# A minibinder against phosphoglycolate phosphatase

The starting design was a 66-residue helical minibinder that rested its first and third helices on phosphoglycolate phosphatase from Lentisphaerota. All structures and outcomes described here were computed rather than measured.

Target sequence: MVKLIVFDLDGTLIDSRLDLAGAVNHMRGTMGLEPLTADRVISFVGNGVPNLVRRAIADAEVDFDEALRRMKKYYSCHLMDSTSLYPGVKAGLKELGAQGIKLAVVTNKPTGAATVILEKLGVAGFLADIIGGDSDYPLKPEPDALNALRAKYRLPAESCWMFGDHYTDLEAGRRAGFRRALAKYGFGEARGEKPDFEVDSFSEFVMAIKGF

Starting design: DPLVDLIKAYISYLKRKAKKAKKAGDKEKFARFTYFHDYLVELVKAGGDDMEDKFADFLAEHIDKI

Predicted structure:
């Protein structure tokens, strides 16, 4: 029986692609570069913000540290311009919570930013825990934050799930002994990790998890 | 105003963090979150056409400590 579900944020609960692309193109514009298409920027996403910026300026001779600073500065003020919940997330979180399941977010995004986003989208109240990249735990794919949540609720690992769109989520889940699901509707990649199931929508996740 | 709404969300979050730090007896975190909270409150109160730049600078400096 499912007792705890840990969610990634970007690419799982929220669609942050347009705001990430906007931040890259703001940075490029301030440095005299032509904008990239949103699809091209998103093709660079998946390995953290420094790698996104490195890929996003690969066509130019600009200072990496300055590009990174400008992108992060802008994004921090504009993370909610277009960011929205994926379809079915709010209703799904409400349904899972009503079944007595503990719901948590573990994200590489800073805790403050993650909490602010989730509050403004009206879903923070469904979440028992929000753990960001500024916590004392190592970042995903390290399992430490997942292990800490399992221990907090005194649960066997087989009653705990990690749901994410990226291999770092699946690897963290595997190393913690959690059951795992892949959000195929996100923008990450699984890299040979084998989840218990994959879904094309959050509503499909809610339906599929009932079978466990 | 989306910017003002975002800053106010951080203000509310920081107020809760300061209260939690106070209950835990963590004087350093309490002082930090109180300072951050008060800075953003004054930023919204002052307003002006440089509010976004000041907020962006504040986040760039402090986001990993909020």
């Amino acid at each position: 029986m499912v007792k705890l579900i840990v969610f990634d944020l970007d690419g799982t609960l929220i669609d942050s692609r347009l705001d990430l692309a906007g931040a890259v193109n703001h940075m490029r514009g301030t440095m005299g570069l032509e904008p990239l298409t949103a699809d091209r920027v998103i093709s660079f996403v998946g390995n953290g913000v420094p790698n996104l910026v490195r890929r996003a300026i690969a066509d130019a001779e600009v200072d990496f540290d300055e590009a990174l600073r400008r992108m992060k500065k802008y994004y921090s003020c504009h993370l909610m311009d277009s960011t929205s919940l994926y379809p079915g997330v709010k209703a799904g979180l409400k349904e899972l919570g009503a079944q007595g399941i503990k719901l948590a977010v573990v994200t590489n995004k800073p805790t403050g930013a993650a909490t602010v986003i989730l509050e403004k989208l009206g879903v923070a109240g469904f979440l028992a825990d929000i753990i960001g990249g500024d916590s004392d735990y190592p970042l995903k794919p390290e399992p430490d934050a997942l292990n800490a949540l399992r221990a907090k609720y005194r649960l066997p690992a087989e009653s705990c799930w990690m749901f994410g769109d990226h291999y770092t989520d699946l690897e963290a889940g595997r190393r913690a002994g959690f059951r795992r699901a892949l959000a195929k509707y996100g923008f990450g990649e699984a890299r040979g990790e084998k989840p218990d199931f994959e879904v094309d929508s959050f509503s499909e996740f809610v339906m599929a998890i009932k079978g466990f | 105003d989306p910017l003002v709404d975002l800053i106010k969300a951080y203000i509310s979050y920081l107020k809760r963090k300061a209260k939690k730090a106070k209950k835990a007896g963590d004087k350093e975190k309490f002082a930090r979150f109180t300072y951050f909270h008060d800075y953003l409150v004054e930023l919204v109160k002052a307003g002006g056409d440089d509010m976004e730049d000041k907020f962006a600078d504040f986040l760039a400096e402090h986001i990993d400590k909020i």

On binder helix 1, Leu6 lay against the target's Cys77, Ala9 against Lys120, Tyr10 against Val116, and Tyr13 against Gly112 and Thr115, while Arg16 formed a salt bridge with Glu119. On binder helix 3, Glu52 hydrogen-bonded to the target's His78, Phe55 met Cys77, Leu59 met Ser76 and Ile63 met Pro110. Ala56 and Ala60 flanked the target's Lys73, which paired with Asp57. Throughout, residues numbered up to 66 belong to the binder and higher numbers to the target.

## The contact faces of helices 1 and 3

Changing tyrosine 10 to glutamate was expected to reduce affinity sharply. The ring had covered the target's Val116, and without it the binder could not be placed reliably. A charged carboxylate is probably a poor partner for this nonpolar patch.

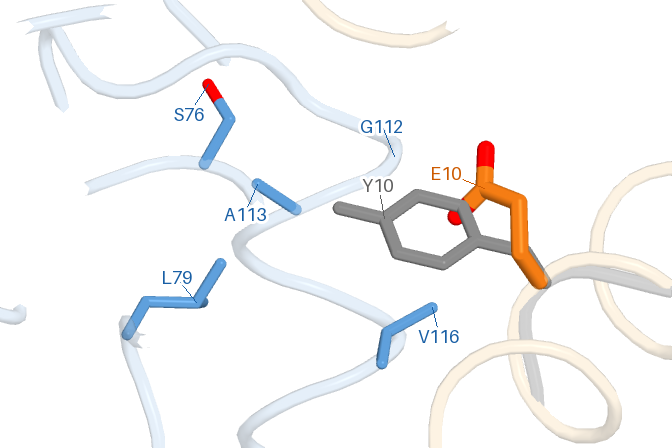
Tyrosine 10 (gray) to glutamate (orange), overlaid on the earlier pose, with target Ser76, Leu79, Gly112, Ala113 and Val116 in blue. These views use one predicted model apiece and draw its polar contacts as dashes; the description keeps to bonds found in a majority of the models.

A candidate combining alanine 9 to glycine with isoleucine 63 to arginine gave a large predicted loss. The original residues had touched Lys120 and Pro110, and no dependable complex emerged for the new pair. Glycine may have loosened helix 1, or arginine may have suited the nonpolar proline badly.

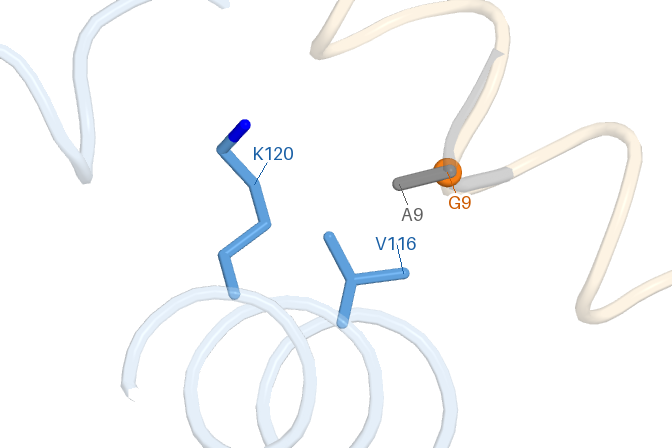
Alanine 9 to glycine, overlaid on the earlier pose, with target Val116 and Lys120.

With tyrosine 10 to tryptophan and alanine 56 to leucine, the binder was predicted to bind far more weakly. Both replacements added bulk, where the binder had met Val116 and Lys73 respectively. Crowding is plausible, although the modelled arrangement was too uncertain to locate a clash.

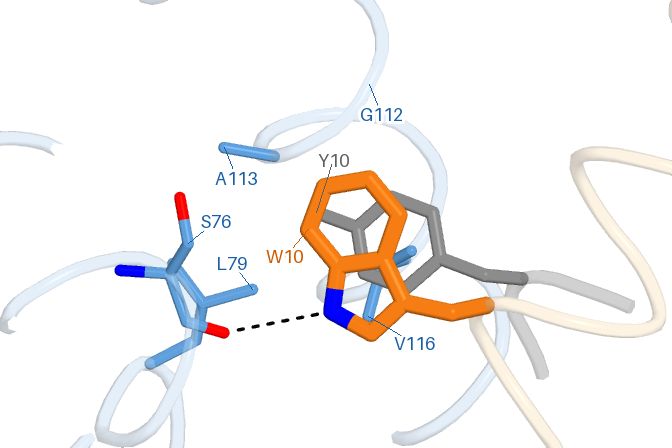
Tyrosine 10 to tryptophan, with target Leu79, Gly112 and Val116.

Predicted binding was reduced by leucine 6 to phenylalanine together with glutamate 52 to lysine. The binder's position became unclear. The ring may have fitted poorly beside Cys77, or the charge reversal may have cost the hydrogen bond to His78.

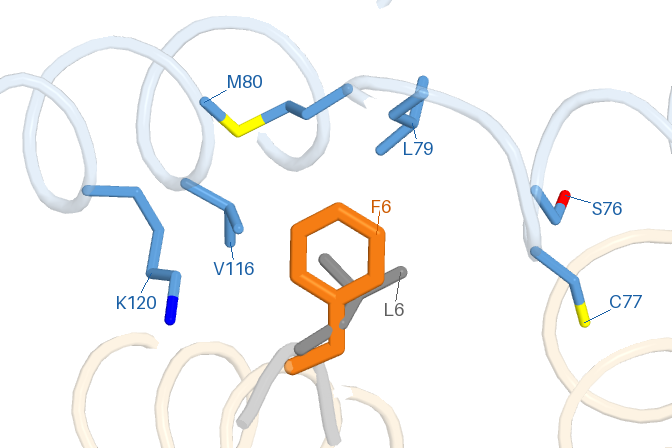
Leucine 6 to phenylalanine, with target Cys77, Leu79 and Val116.

Alanine 60 to arginine, made alone, was predicted to diminish binding greatly. The methyl group had sat against Lys73, so a long, positive side chain there probably brought both crowding and repulsion. No credible bound structure resulted.

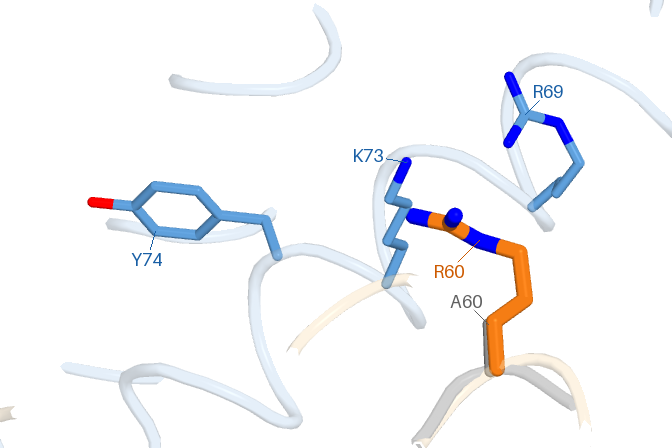
Alanine 60 to arginine, overlaid on the earlier pose, with target Arg69, Lys73 and Tyr74.

Pairing alanine 9 to aspartate with glutamate 52 to leucine produced a steep predicted loss. The complex was left unresolved. Aspartate might have been attracted to Lys120, but it is a poor helix former and costly to bury, while leucine's side chain cannot hydrogen-bond to His78.

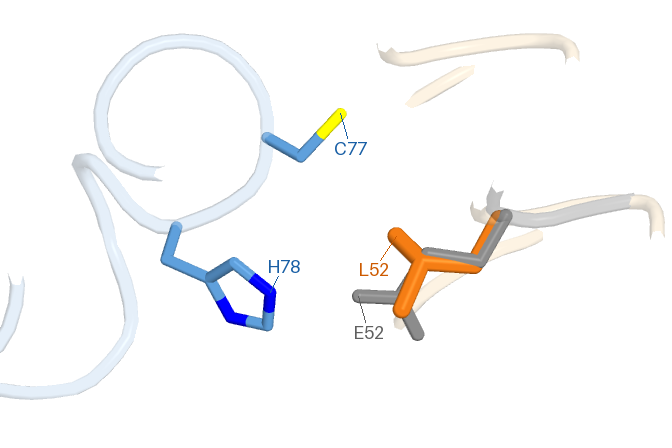
Glutamate 52 to leucine, overlaid on the earlier pose, with target Cys77 and His78.

Aspartate 5 to leucine left predicted binding essentially unchanged. The aspartate had only grazed Lys120, and leucine found no lasting partner, suggesting that a hydrophobic group had little to offer at this edge. It was not kept.

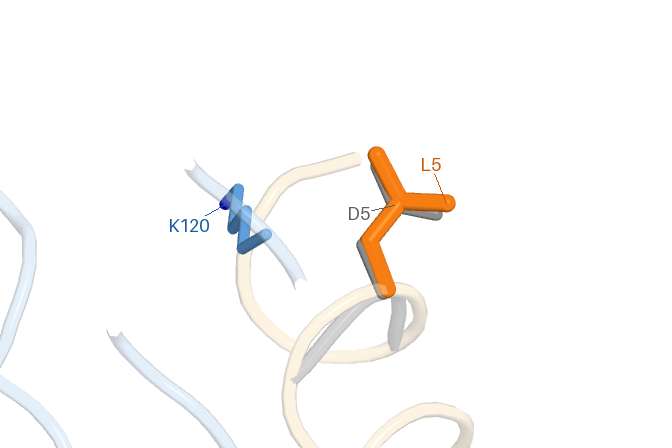
Aspartate 5 to leucine, with target Lys120.

The candidate carrying tyrosine 10 to isoleucine and alanine 56 to phenylalanine was predicted to bind much more weakly. It removed a ring from Val116 and introduced one where a methyl group had met Lys73. Either change could explain why the binder no longer settled convincingly on the target.

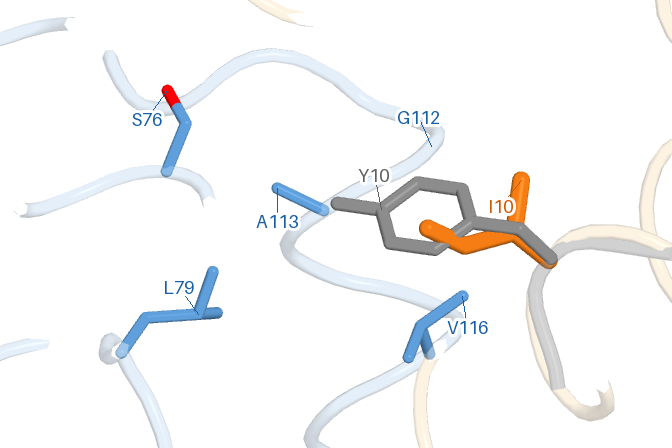
Tyrosine 10 to isoleucine, overlaid on the earlier pose, with target Leu79, Gly112 and Val116.

Alanine 9 to serine, together with lysine 19 to isoleucine, was expected to enhance affinity. Ser9 lay against Val116, whereas alanine had met Lys120, and neither residue at position 19 engaged the target consistently. Elsewhere, Asp57 nestled against Lys73 and Glu52 lost its hydrogen bond to His78. A subtle reseating may have helped, but neither replacement can be credited alone. This candidate displaced the starting design as the best design so far.

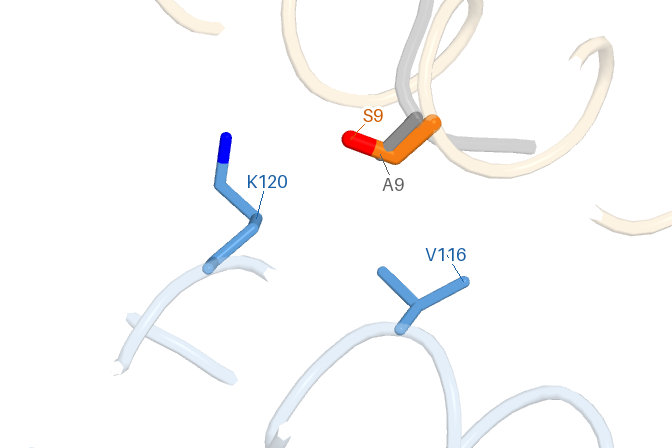
Alanine 9 to serine, with target Val116 and Lys120.

On that background, tyrosine 13 to glutamate with leucine 59 to arginine brought a large predicted loss. Charges replaced the side chains that had covered Gly112, Thr115 and Ser76, and no trustworthy placement remained. These close contacts probably favor uncharged bulk, though the two effects were not separated.

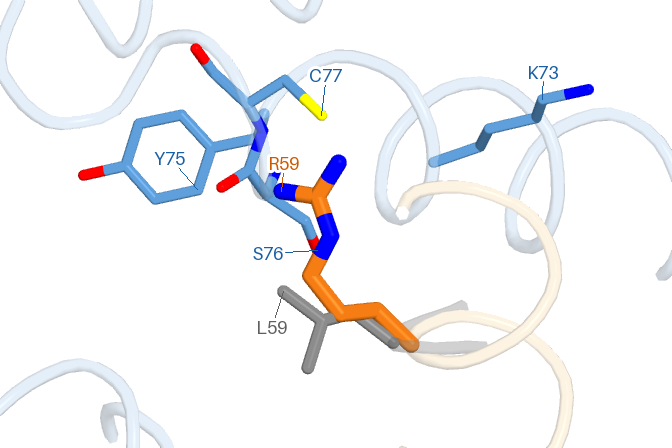
Leucine 59 to arginine, overlaid on the earlier pose, with target Lys73, Ser76 and Cys77.

## Around the target's Arg69, Lys72 and Lys73

Predicted binding was greatly reduced by aspartate 57 to glutamine plus isoleucine 63 to methionine. Met63 still reached Pro110, but Gln57 let go of Lys73. The binder's Ser9 and Ala60 also lost contacts, as did Asp64, which had formed a salt bridge with Lys72. New packing by Leu3, Leu6 and Tyr13 apparently could not make up for the weaker hold on the lysines.

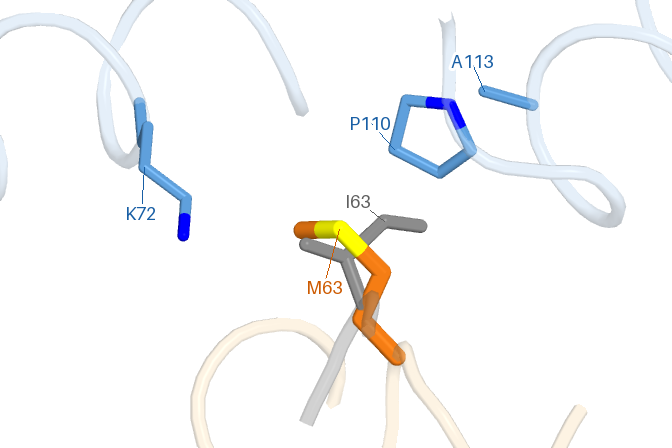
Isoleucine 63 to methionine, with target Lys72, Pro110 and Ala113.

Arginine 16 to lysine and aspartate 57 to asparagine were together expected to reduce affinity. Lys16 preserved the salt bridge to Glu119, and Ser9 gained contact with Lys120. Asn57 stayed against Lys73 but offered a hydrogen bond in place of a charge pair. That exchange is a likely cause, though lysine may also have been an imperfect substitute for arginine.

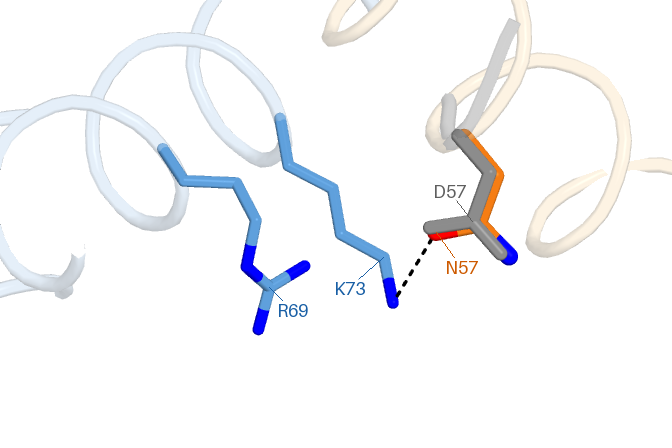
Aspartate 57 to asparagine, with target Arg69 and Lys73.

Changing alanine 56 to glycine was predicted to boost binding strongly. Glycine only brushed Lys73 and Cys77, but the binder's Leu6 now reached Leu79, and Glu52 lay against Cys77 and recovered its hydrogen bond to His78. Glycine usually destabilizes a helix, so removing the methyl group presumably allowed a closer fit that outweighed this cost. That reading agrees with the predicted losses in both candidates that enlarged this position. Gly56 was carried forward with Ser9 and Ile19.

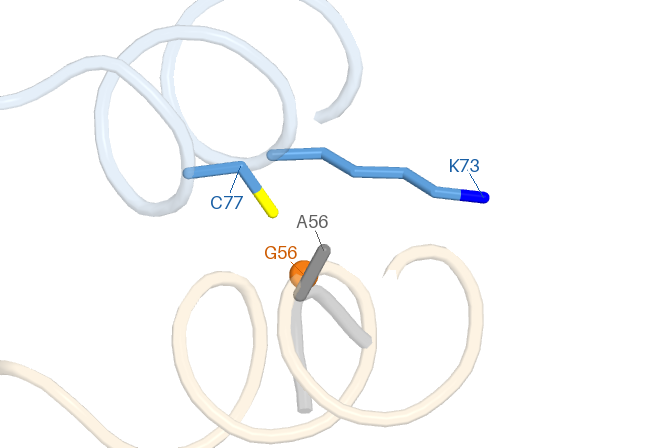
Alanine 56 to glycine, with target Lys73 and Cys77.

Aspartate 57 to glutamine, this time with isoleucine 63 to leucine, gave a large predicted loss. In the best design so far, Asp57 formed salt bridges with both Arg69 and Lys73, whereas glutamine made only a hydrogen bond to Arg69. Leu63 touched Lys72 as well as Pro110, and Ala60 gained a backbone hydrogen bond to Lys72, but Asp64 lost its bridge to that lysine. Missing charge pairs again seem the likeliest explanation.

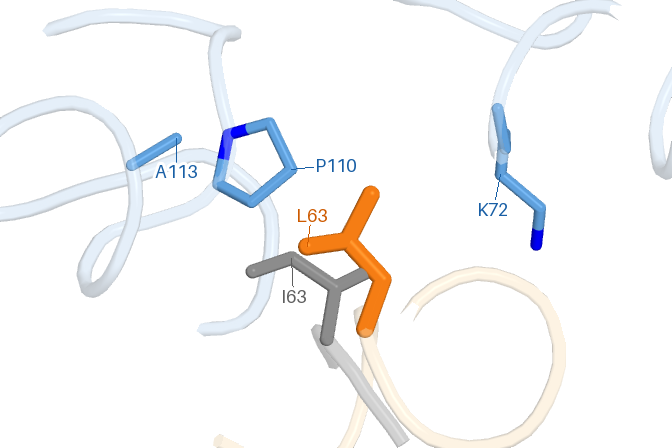
Isoleucine 63 to leucine, with target Lys72, Pro110 and Ala113.

## The rim near the target's Lys120 and Asp134

With aspartate 5 to serine and isoleucine 66 to methionine, predicted binding was improved. Ser5 hydrogen-bonded to Lys120, which aspartate had only skimmed. The terminal Met66 lightly touched Asp134, where isoleucine had made no stable contact, and Ala60 gained a backbone hydrogen bond to Lys72. The new hydrogen bonds may explain the gain, but each replacement's share is unknown. Both joined the best design so far.

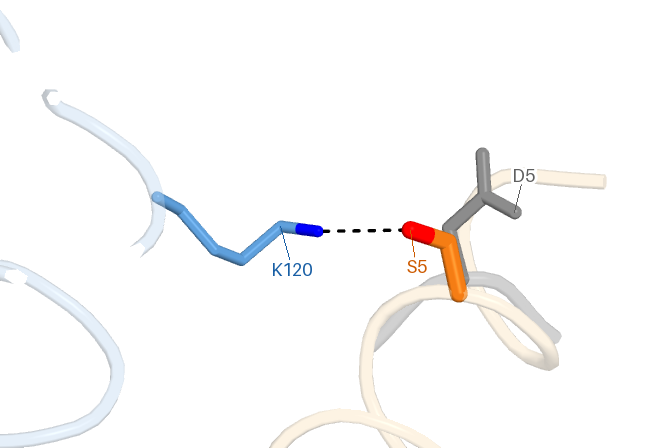
Aspartate 5 to serine, with target Lys120.

## The aromatic contacts and the basic patch

Tyrosine 10 to phenylalanine with alanine 31 to lysine made no appreciable difference to predicted binding. Phe10 retained the contacts tyrosine now made with Gly112 and Val116 and added Leu79, while position 31, on helix 2, stayed out of the interface. The ring therefore seems to matter more than its hydroxyl. Neither replacement was retained.

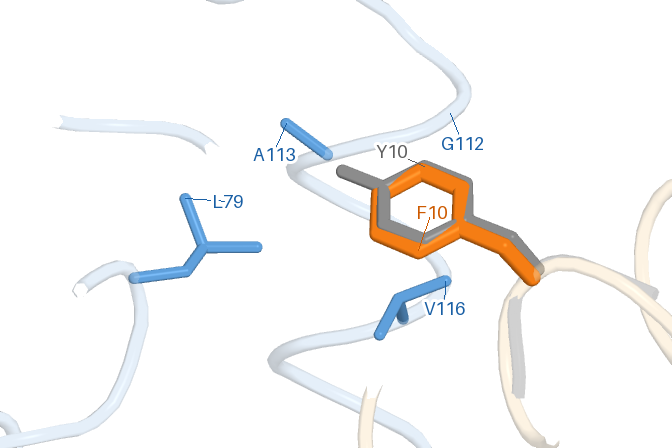
Tyrosine 10 to phenylalanine, with target Leu79, Gly112 and Val116.

Phenylalanine 55 to asparagine was expected to reduce affinity severely. The ring had rested on Cys77, and its removal left the binding arrangement in doubt. A small polar amide probably could not supply the same hydrophobic cover.

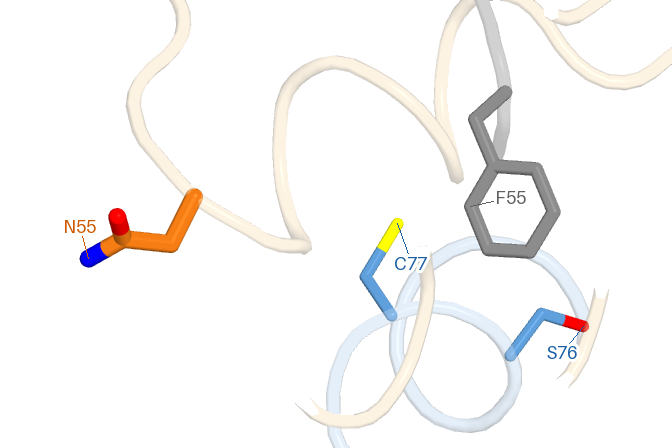
Phenylalanine 55 to asparagine, overlaid on the earlier pose, with target Ser76 and Cys77.

The candidate changing aspartate 57 to arginine was predicted to bind far more weakly. It put a positive charge where an acid had bridged Arg69 and Lys73. No reliable complex was obtained, but repulsion in place of attraction is a natural inference.

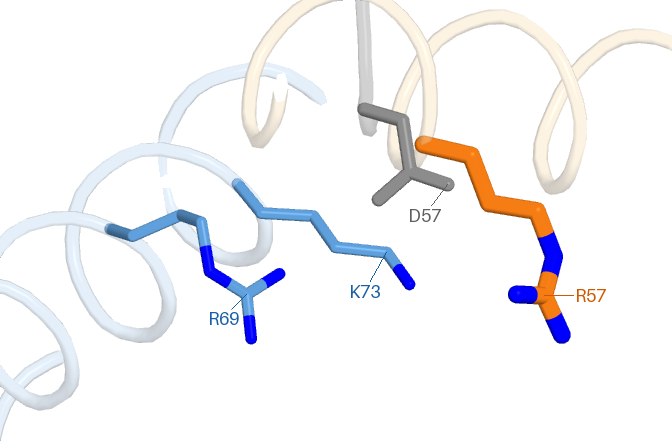
Aspartate 57 to arginine, with target Arg69 and Lys73.

## The whole interface

The best design overall carried Ser5, Ser9, Ile19, Gly56 and Met66, and was predicted to bind far more tightly than the starting design.

Final design: DPLVSLIKSYISYLKRKAIKAKKAGDKEKFARFTYFHDYLVELVKAGGDDMEDKFGDFLAEHIDKM

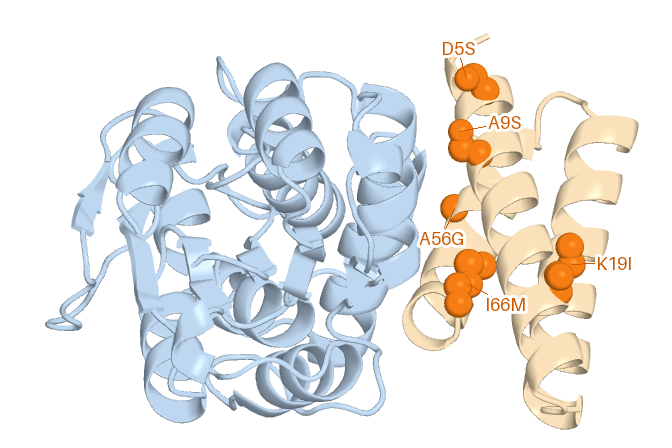
The final complex, with the target pale blue, the binder pale orange and side chains that differ from the start as orange spheres.

The predictions favor acidic residues facing the target's basic patch. In the final model, the binder's Asp57 paired with Arg69 and Lys73, Asp53 with Lys73, and Asp64 with Lys72. Every candidate that neutralized or reversed Asp57 showed a predicted loss. Arg16 against Glu119 and Glu52 against His78 supplied further polar contacts.

They also favor hydrophobic or aromatic side chains at binder positions 6, 10, 13, 55, 59 and 63. The clearest cases are tyrosine or phenylalanine at 10, over Val116, and phenylalanine at 55, over Cys77. Small residues are preferred where the helices approach the target closely: glycine at 56, alanine at 60 and, on the evidence of a paired change, serine at 9. Serine at 5 offers a hydrogen bond at the rim, with the same caveat. The changes to avoid, by these predictions, are added bulk at 56 or 60, charged or strongly polar groups in place of the nonpolar contacts, and removal of the negative charge at 57.